# Antibody replacements at the surface of PqqD

The target is coenzyme PQQ synthesis protein D (PqqD) from Actinokineospora, and the binder is an antibody Fv. All structures and binding outcomes here are computed predictions, not assay results.

Target sequence: MSVSLRAEVSMATSALGAVLLDERTGKYWQLNRSGKQVLETLLAGGTLPDVVAAVTSVYRADPDTVAADAEDLVAHLLSSGLITR

Starting design: VH: EVQLQESGPSLVKPSQTLSLTCSVTGDSVTSIDWSWIRKFPGNKLEYMGYISYDGSTYYHPSLKSRISITRDTSKNQYYLQLNSVTTEDTATYYCASGGLDVWGAGTTVTVSS VL: DIVLTQSPATLSVTPGDSVSLSCRASQSVGKNLHWYQQKSHESPRLLIKYASFLLSGIPSRFSGSGSGTDFTLSINSVETEDFGMYFCQQSKSDPWTFGGGTKLEIK

Here is the predicted structure of the unmutated complex.
Amino acid sequence: MSVSLRAEVSMATSALGAVLLDERTGKYWQLNRSGKQVLETLLAGGTLPDVVAAVTSVYRADPDTVAADAEDLVAHLLSSGLITR
Amino acid sequence: EVQLQESGPSLVKPSQTLSLTCSVTGDSVTSIDWSWIRKFPGNKLEYMGYISYDGSTYYHPSLKSRISITRDTSKNQYYLQLNSVTTEDTATYYCASGGLDVWGAGTTVTVSS
Amino acid sequence: DIVLTQSPATLSVTPGDSVSLSCRASQSVGKNLHWYQQKSHESPRLLIKYASFLLSGIPSRFSGSGSGTDFTLSINSVETEDFGMYFCQQSKSDPWTFGGGTKLEIK
Repeated sequence: MSVSLRAEVSMATSALGAVLLDERTGKYWQLNRSGKQVLETLLAGGTLPDVVAAVTSVYRADPDTVAADAEDLVAHLLSSGLITR
Repeated sequence: EVQLQESGPSLVKPSQTLSLTCSVTGDSVTSIDWSWIRKFPGNKLEYMGYISYDGSTYYHPSLKSRISITRDTSKNQYYLQLNSVTTEDTATYYCASGGLDVWGAGTTVTVSS
Repeated sequence: DIVLTQSPATLSVTPGDSVSLSCRASQSVGKNLHWYQQKSHESPRLLIKYASFLLSGIPSRFSGSGSGTDFTLSINSVETEDFGMYFCQQSKSDPWTFGGGTKLEIK
């Protein structure tokens, strides 16, 4: 699953999460720690299994739930125009 | 990069409380889940329990009456307390990230009179 | 508790040999089976997650297979640095449990 930020979108990260800024509109989107981890893995060219491995390295979470939540996040970011496939 | 280091006594007398500290660097103790594992003589590993990022805990059923896992956010540490120890609690104790991807170096504790 | 049984208890090999280590679960764990290496005086090192996912930085001569109750860790062309203990661990059900280990030693 390969994704990229849209050209007009920037991302600022911290230890606690990330902020995506649409530079044309000034609107922003906040990701918590796990959402940041999901997106960073995918932006680096990772697959859904890579996302599951990364999230479960730090959280005691069900891998199927992690995969489903990651897919939901990607769908929201796509529909919001923040990332592309 | 997350790094973990266990510290505490190497010798504890039977019936006393074993108290160990895990010092965390590279991440906040409140950001993710943290585990305690021990390895007995003879290479038997036992998962003891964890403290979640939100402070909730899980304990191995055989230890539930004697174990406590806590944390101190100001020191970026989390702790293992094991009450009423016996010689059967002699082991090397490890702290680790929630999924057991990253482990501390381990600390050997002997329970002996 | 889910019991994990590793076999053999000890494997004696010459560097360059290829080996397979077995882990069997007392009930299905699906793919929730992980492999660790522990060398003398070191902490465990995660090699493989979820039966077959090789972690970054782990040599490609390591691979894992299986699902349900029967799992294998394979090392293609053992190197001198590979000698040590190997443990499997399941994360399907609490309490999480480990196998008894396989010692890989030089012949």

H: and L: mark the binder's heavy and light chains, and unprefixed residues belong to the target. Numbering runs sequentially along each chain rather than following an antibody scheme.

The starting Fv sits on a target helix and the loop that follows it, roughly Pro49 to Pro63. The light chain's CDR-L2 region lies along the helix, CDR-H3 meets Ser57, and CDR-H1 runs beside Val58 and Tyr59. Both chains surround Arg60, while H:Asp27 forms a salt bridge with Arg33. Each trial alters the parent, meaning the best design so far.

## Trial 1: H:Asp101 to Trp

When H:Asp101 to Trp is introduced into the parent, predicted binding is greatly weakened. The aspartate, in CDR-H3, rests against Ser57, and the variant has no reliable placement on the target. A bulky indole may not fit so close to the helix, though the lost charge could also matter.

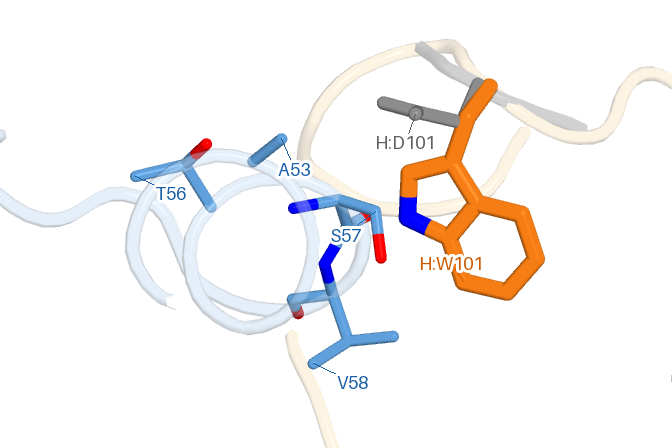
H:Asp101 to Trp, overlaid on the parent's pose near Ala53, Thr56, Ser57 and Val58, with the old side chain gray, the new one orange and target residues blue. Only one of the repeated predictions is pictured each time, with dashes for its possible hydrogen bonds; the text counts only contacts that most of the models share.

## Trial 2: L:Trp96 to Gln

The L:Trp96 to Gln variant is predicted to bind far more weakly than the parent. The CDR-L3 tryptophan lies against Arg60, and without it the binding position becomes uncertain. Aromatic faces suit arginine's flat, positive head, and a neutral amide probably offers too little in exchange.

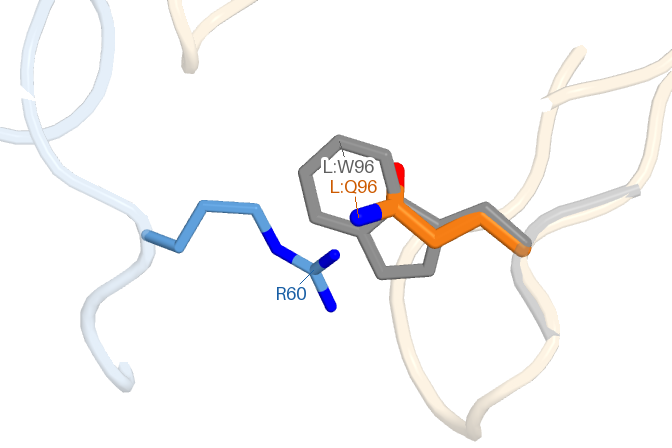
L:Trp96 to Gln, overlaid on the parent's pose beside Arg60.

## Trial 3: H:Ser31 to Glu

Next comes H:Ser31 to Glu, which helps predicted binding. This CDR-H1 position keeps its backbone hydrogen bond with Tyr59, and the longer side chain reaches Leu16. Nearby, H:Ile32 gains contact with Arg33, while H:Asp33 stops packing against Arg60. The benefit could come from the side chain or from the loop settling differently. This variant becomes the parent.

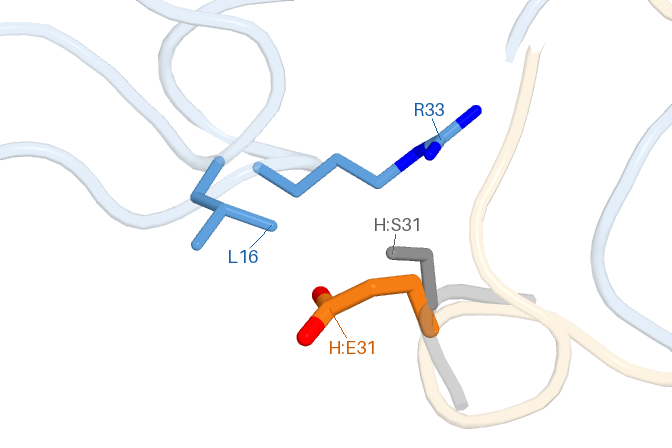
H:Ser31 to Glu, with Leu16 and Arg33.

## Trial 4: H:Tyr50 to Leu

For predicted binding, H:Tyr50 to Leu is severely detrimental. The CDR-H2 tyrosine flanks Arg60, whereas the leucine variant yields no trustworthy complex. Leucine is hydrophobic but lacks a flat aromatic face, which suggests that the arginine needs more than a greasy neighbour here.

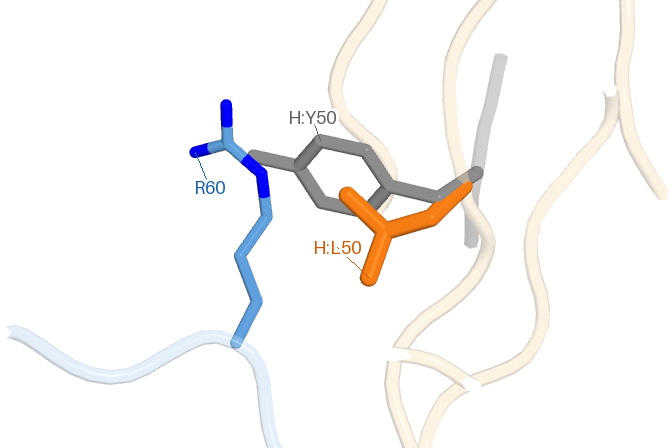
H:Tyr50 to Leu, beside Arg60.

## Trial 5: L:Phe53 to Ile

With L:Phe53 to Ile, the modelled grip on the target loosens. The CDR-L2 phenylalanine covers Pro49, Asp50 and Ala53, but isoleucine reaches only Pro49. L:Lys49 gains a hydrogen bond to the Thr56 backbone and L:Tyr50 now touches Ala53, yet these apparently cannot make up for the ring's broad coverage.

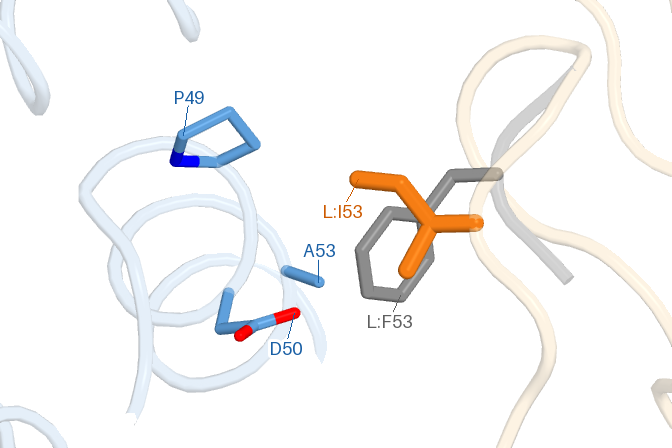
L:Phe53 to Ile, with Pro49, Asp50 and Ala53.

## Trial 6: H:Ser97 to Gly

Introducing H:Ser97 to Gly weakens predicted binding. The CDR-H3 serine hydrogen-bonds to the Ser57 backbone, while glycine only grazes that residue.

The changes spread further. The Arg33 salt bridge passes from H:Asp27 to H:Glu31, which loses its backbone bond with Tyr59. H:Ile32 leaves Arg33, and H:Gly99 gains a backbone bond with Thr56. The small hydroxyl may therefore help position both heavy-chain loops.

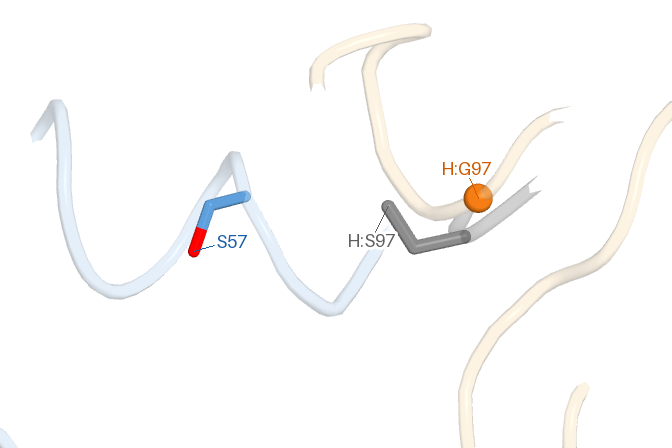
H:Ser97 to Gly, beside Ser57.

## Trial 7: L:Phe53 to Tyr

The L:Phe53 to Tyr variant is predicted to bind more strongly than the parent. Tyrosine preserves the packing on Pro49, Asp50 and Ala53 and adds a hydrogen bond to Asp50. Together with the isoleucine result, this suggests that the ring supplies coverage and the hydroxyl supplies a partner for the acid. The new parent carries both H:Glu31 and L:Tyr53.

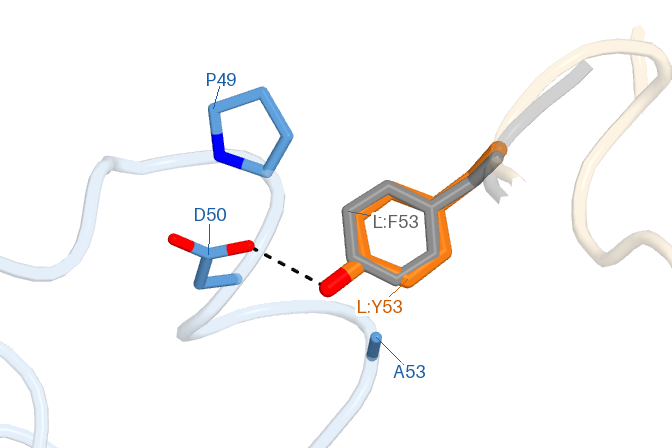
L:Phe53 to Tyr, with Pro49, Asp50 and Ala53.

## Trial 8: H:Asp33 to Pro

Turning to H:Asp33 to Pro, the replacement badly hurts predicted binding. The CDR-H1 aspartate pairs backbone to backbone with Val58, packs against Tyr59 and hydrogen-bonds to the Arg60 backbone. The variant cannot be placed with confidence. Proline has neither a backbone NH nor a polar side chain, so it probably cannot sustain this network.

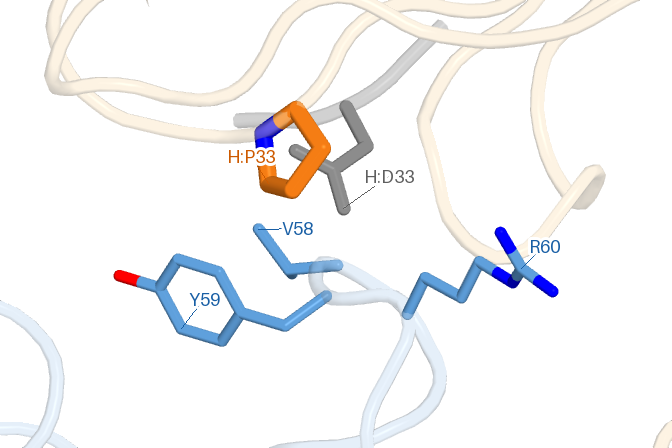
H:Asp33 to Pro, with Val58, Tyr59 and Arg60.

## Trial 9: L:Asn32 to Lys

As far as predicted binding goes, L:Asn32 to Lys is neutral. The CDR-L1 asparagine just brushes Pro63. Lysine packs against it and forms a salt bridge with Asp62, and H:Glu31 makes contact with Leu16. The added contacts bring no clear gain, perhaps because a salt bridge at the rim competes with water. The parent keeps asparagine.

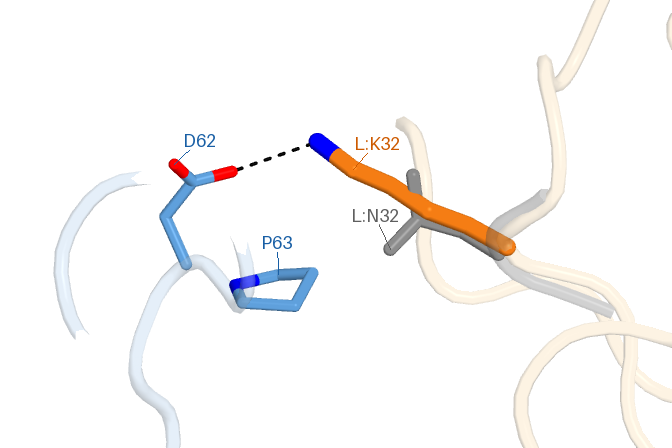
L:Asn32 to Lys, with Asp62 and Pro63.

## Trial 10: H:Gly99 to Val

The computed grip of the H:Gly99 to Val variant loosens drastically. Glycine lets the CDR-H3 backbone hydrogen-bond directly to that of Ser57, and no dependable pose emerges with valine. A branched side chain may block this close approach or disfavor the loop's shape.

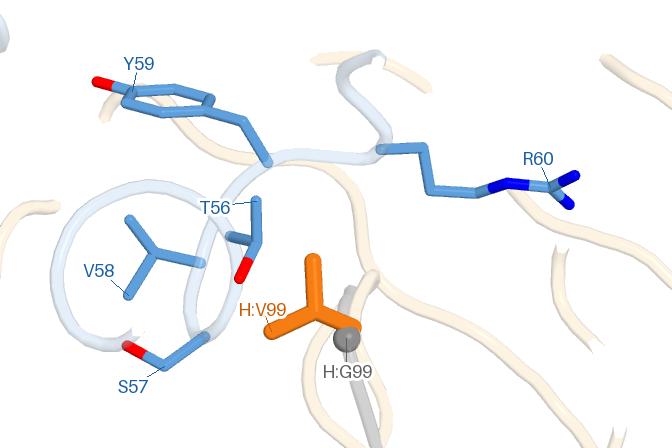
H:Gly99 to Val, overlaid on the parent's pose beside Thr56 through Arg60.

## Trial 11: H:Asp33 to Lys

When H:Asp33 to Lys enters the parent, predicted binding is weakened. The Fv adopts a different pose. Lysine keeps the backbone pairing with Val58, but gives up the Tyr59 and Arg60 contacts to pack on Ser57 and Val58 and bond to the Ser57 backbone. Like proline, it lacks the short carboxylate that seems to suit the loop around Arg60.

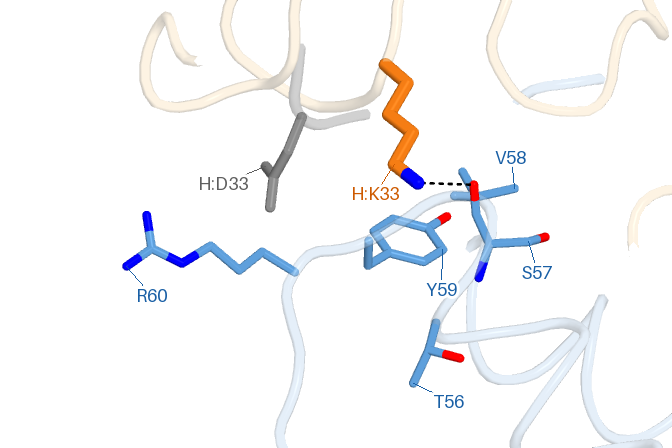
H:Asp33 to Lys, with Thr56 through Arg60.

## Trial 12: H:Glu31 to Ala

Predicted binding of the H:Glu31 to Ala variant is on par with the parent's. In this parent the glutamate lies against Arg33. Alanine loses that contact but retains the backbone bond with Tyr59. Neither charge nor length appears necessary, and the contacts leave unexplained why serine fared worse than glutamate. H:Glu31 stays.

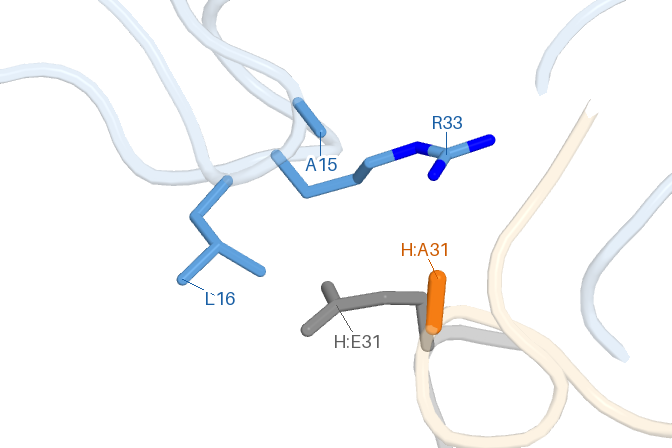
H:Glu31 to Ala, with Ala15, Leu16 and Arg33.

## Trial 13: L:Tyr50 to Ile

Now for L:Tyr50 to Ile, which hurts predicted binding. The CDR-L2 tyrosine hydrogen-bonds to Thr56 and packs against both Thr56 and Pro63. Isoleucine keeps only Pro63, which L:Asn32 now also contacts, and H:Tyr47 loses its hydrogen bond to Arg60. The ring and hydroxyl probably help bridge this part of the target, though the trial cannot separate their roles.

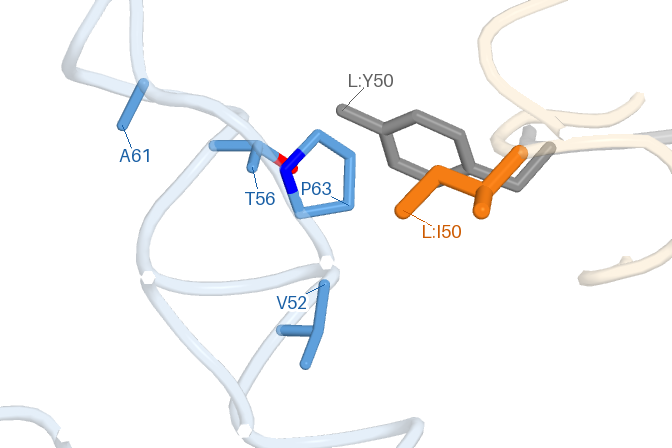
L:Tyr50 to Ile, with Val52, Thr56, Ala61 and Pro63.

## Trial 14: L:Lys49 to Glu

In terms of predicted binding, L:Lys49 to Glu is highly detrimental. This framework lysine packs on Ala53 and hydrogen-bonds to its backbone and to Thr56. The variant has no convincing bound arrangement. Glutamate is shorter and cannot donate hydrogen bonds, so it is likely a poor partner for the oxygens at the helix end.

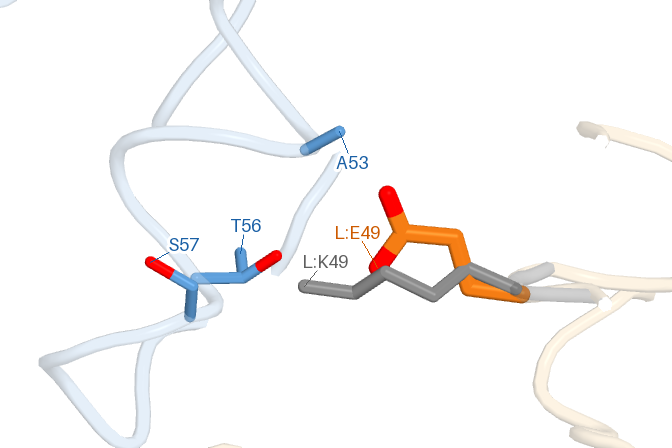
L:Lys49 to Glu, overlaid on the parent's pose near Ala53, Thr56 and Ser57.

## Trial 15: L:Trp96 to Asp

With L:Trp96 to Asp, the predicted grip neither tightens nor loosens appreciably. A salt bridge to Arg60 replaces the ring's packing. H:Asp33 also packs on that arginine, and H:Gly98 gains a backbone hydrogen bond with it. Given the glutamine result, this position seems to accept either an aromatic face or a negative charge. The parent keeps tryptophan.

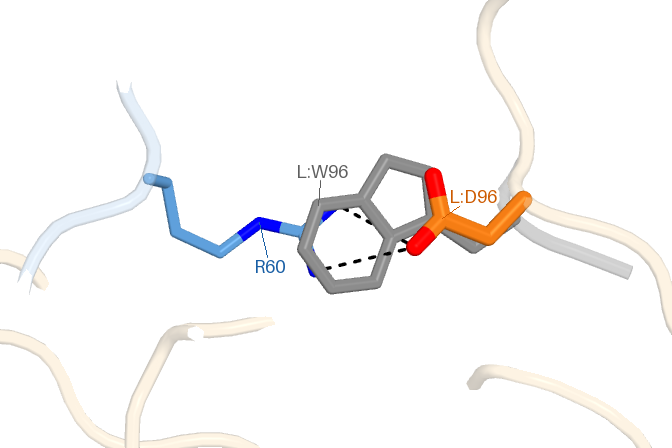
L:Trp96 to Asp, beside Arg60.

## The best design

The best design carries H:Ser31 to Glu and L:Phe53 to Tyr. It is predicted to bind far better than the start, with moderate confidence in the modelled interface.

Final design: VH: EVQLQESGPSLVKPSQTLSLTCSVTGDSVTEIDWSWIRKFPGNKLEYMGYISYDGSTYYHPSLKSRISITRDTSKNQYYLQLNSVTTEDTATYYCASGGLDVWGAGTTVTVSS VL: DIVLTQSPATLSVTPGDSVSLSCRASQSVGKNLHWYQQKSHESPRLLIKYASYLLSGIPSRFSGSGSGTDFTLSINSVETEDFGMYFCQQSKSDPWTFGGGTKLEIK

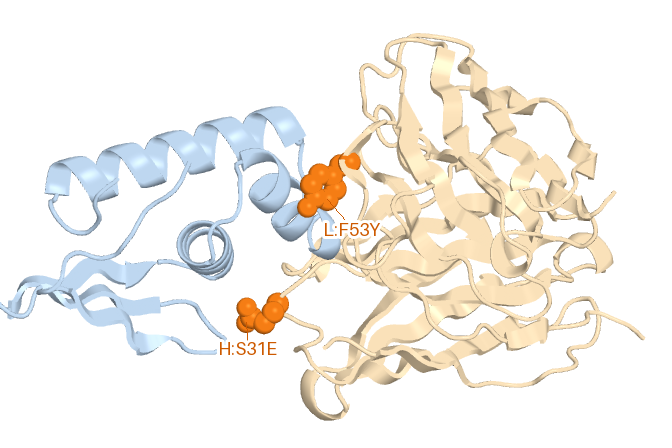
The final complex, with the target pale blue, the binder pale orange and side chains that differ from the start as orange spheres.

## What this target wants

Along the target helix, the predictions favor tyrosines at L:53, covering Pro49, Asp50 and Ala53, and at L:50, spanning Thr56 and Pro63. Beside them, L:Lys49 supplies a long hydrogen-bond donor.

From Ser57 to Arg60, they favor small residues that can meet the target's backbone: H:Ser97, H:Gly99 and H:Asp33, with H:Asp101 alongside. Arg60 itself prefers an aromatic ring at H:50 and either tryptophan or aspartate at L:96.

The edges appear more tolerant. Glutamate and alanine serve about equally at H:31, and a lysine salt bridge from L:32 adds no clear benefit.

The predictions argue against replacing the contact rings with leucine or isoleucine, putting glutamine at L:96, adding bulk at H:99 or H:101, removing the H:97 side chain, placing proline at H:33, and reversing the charge at H:33 or L:49.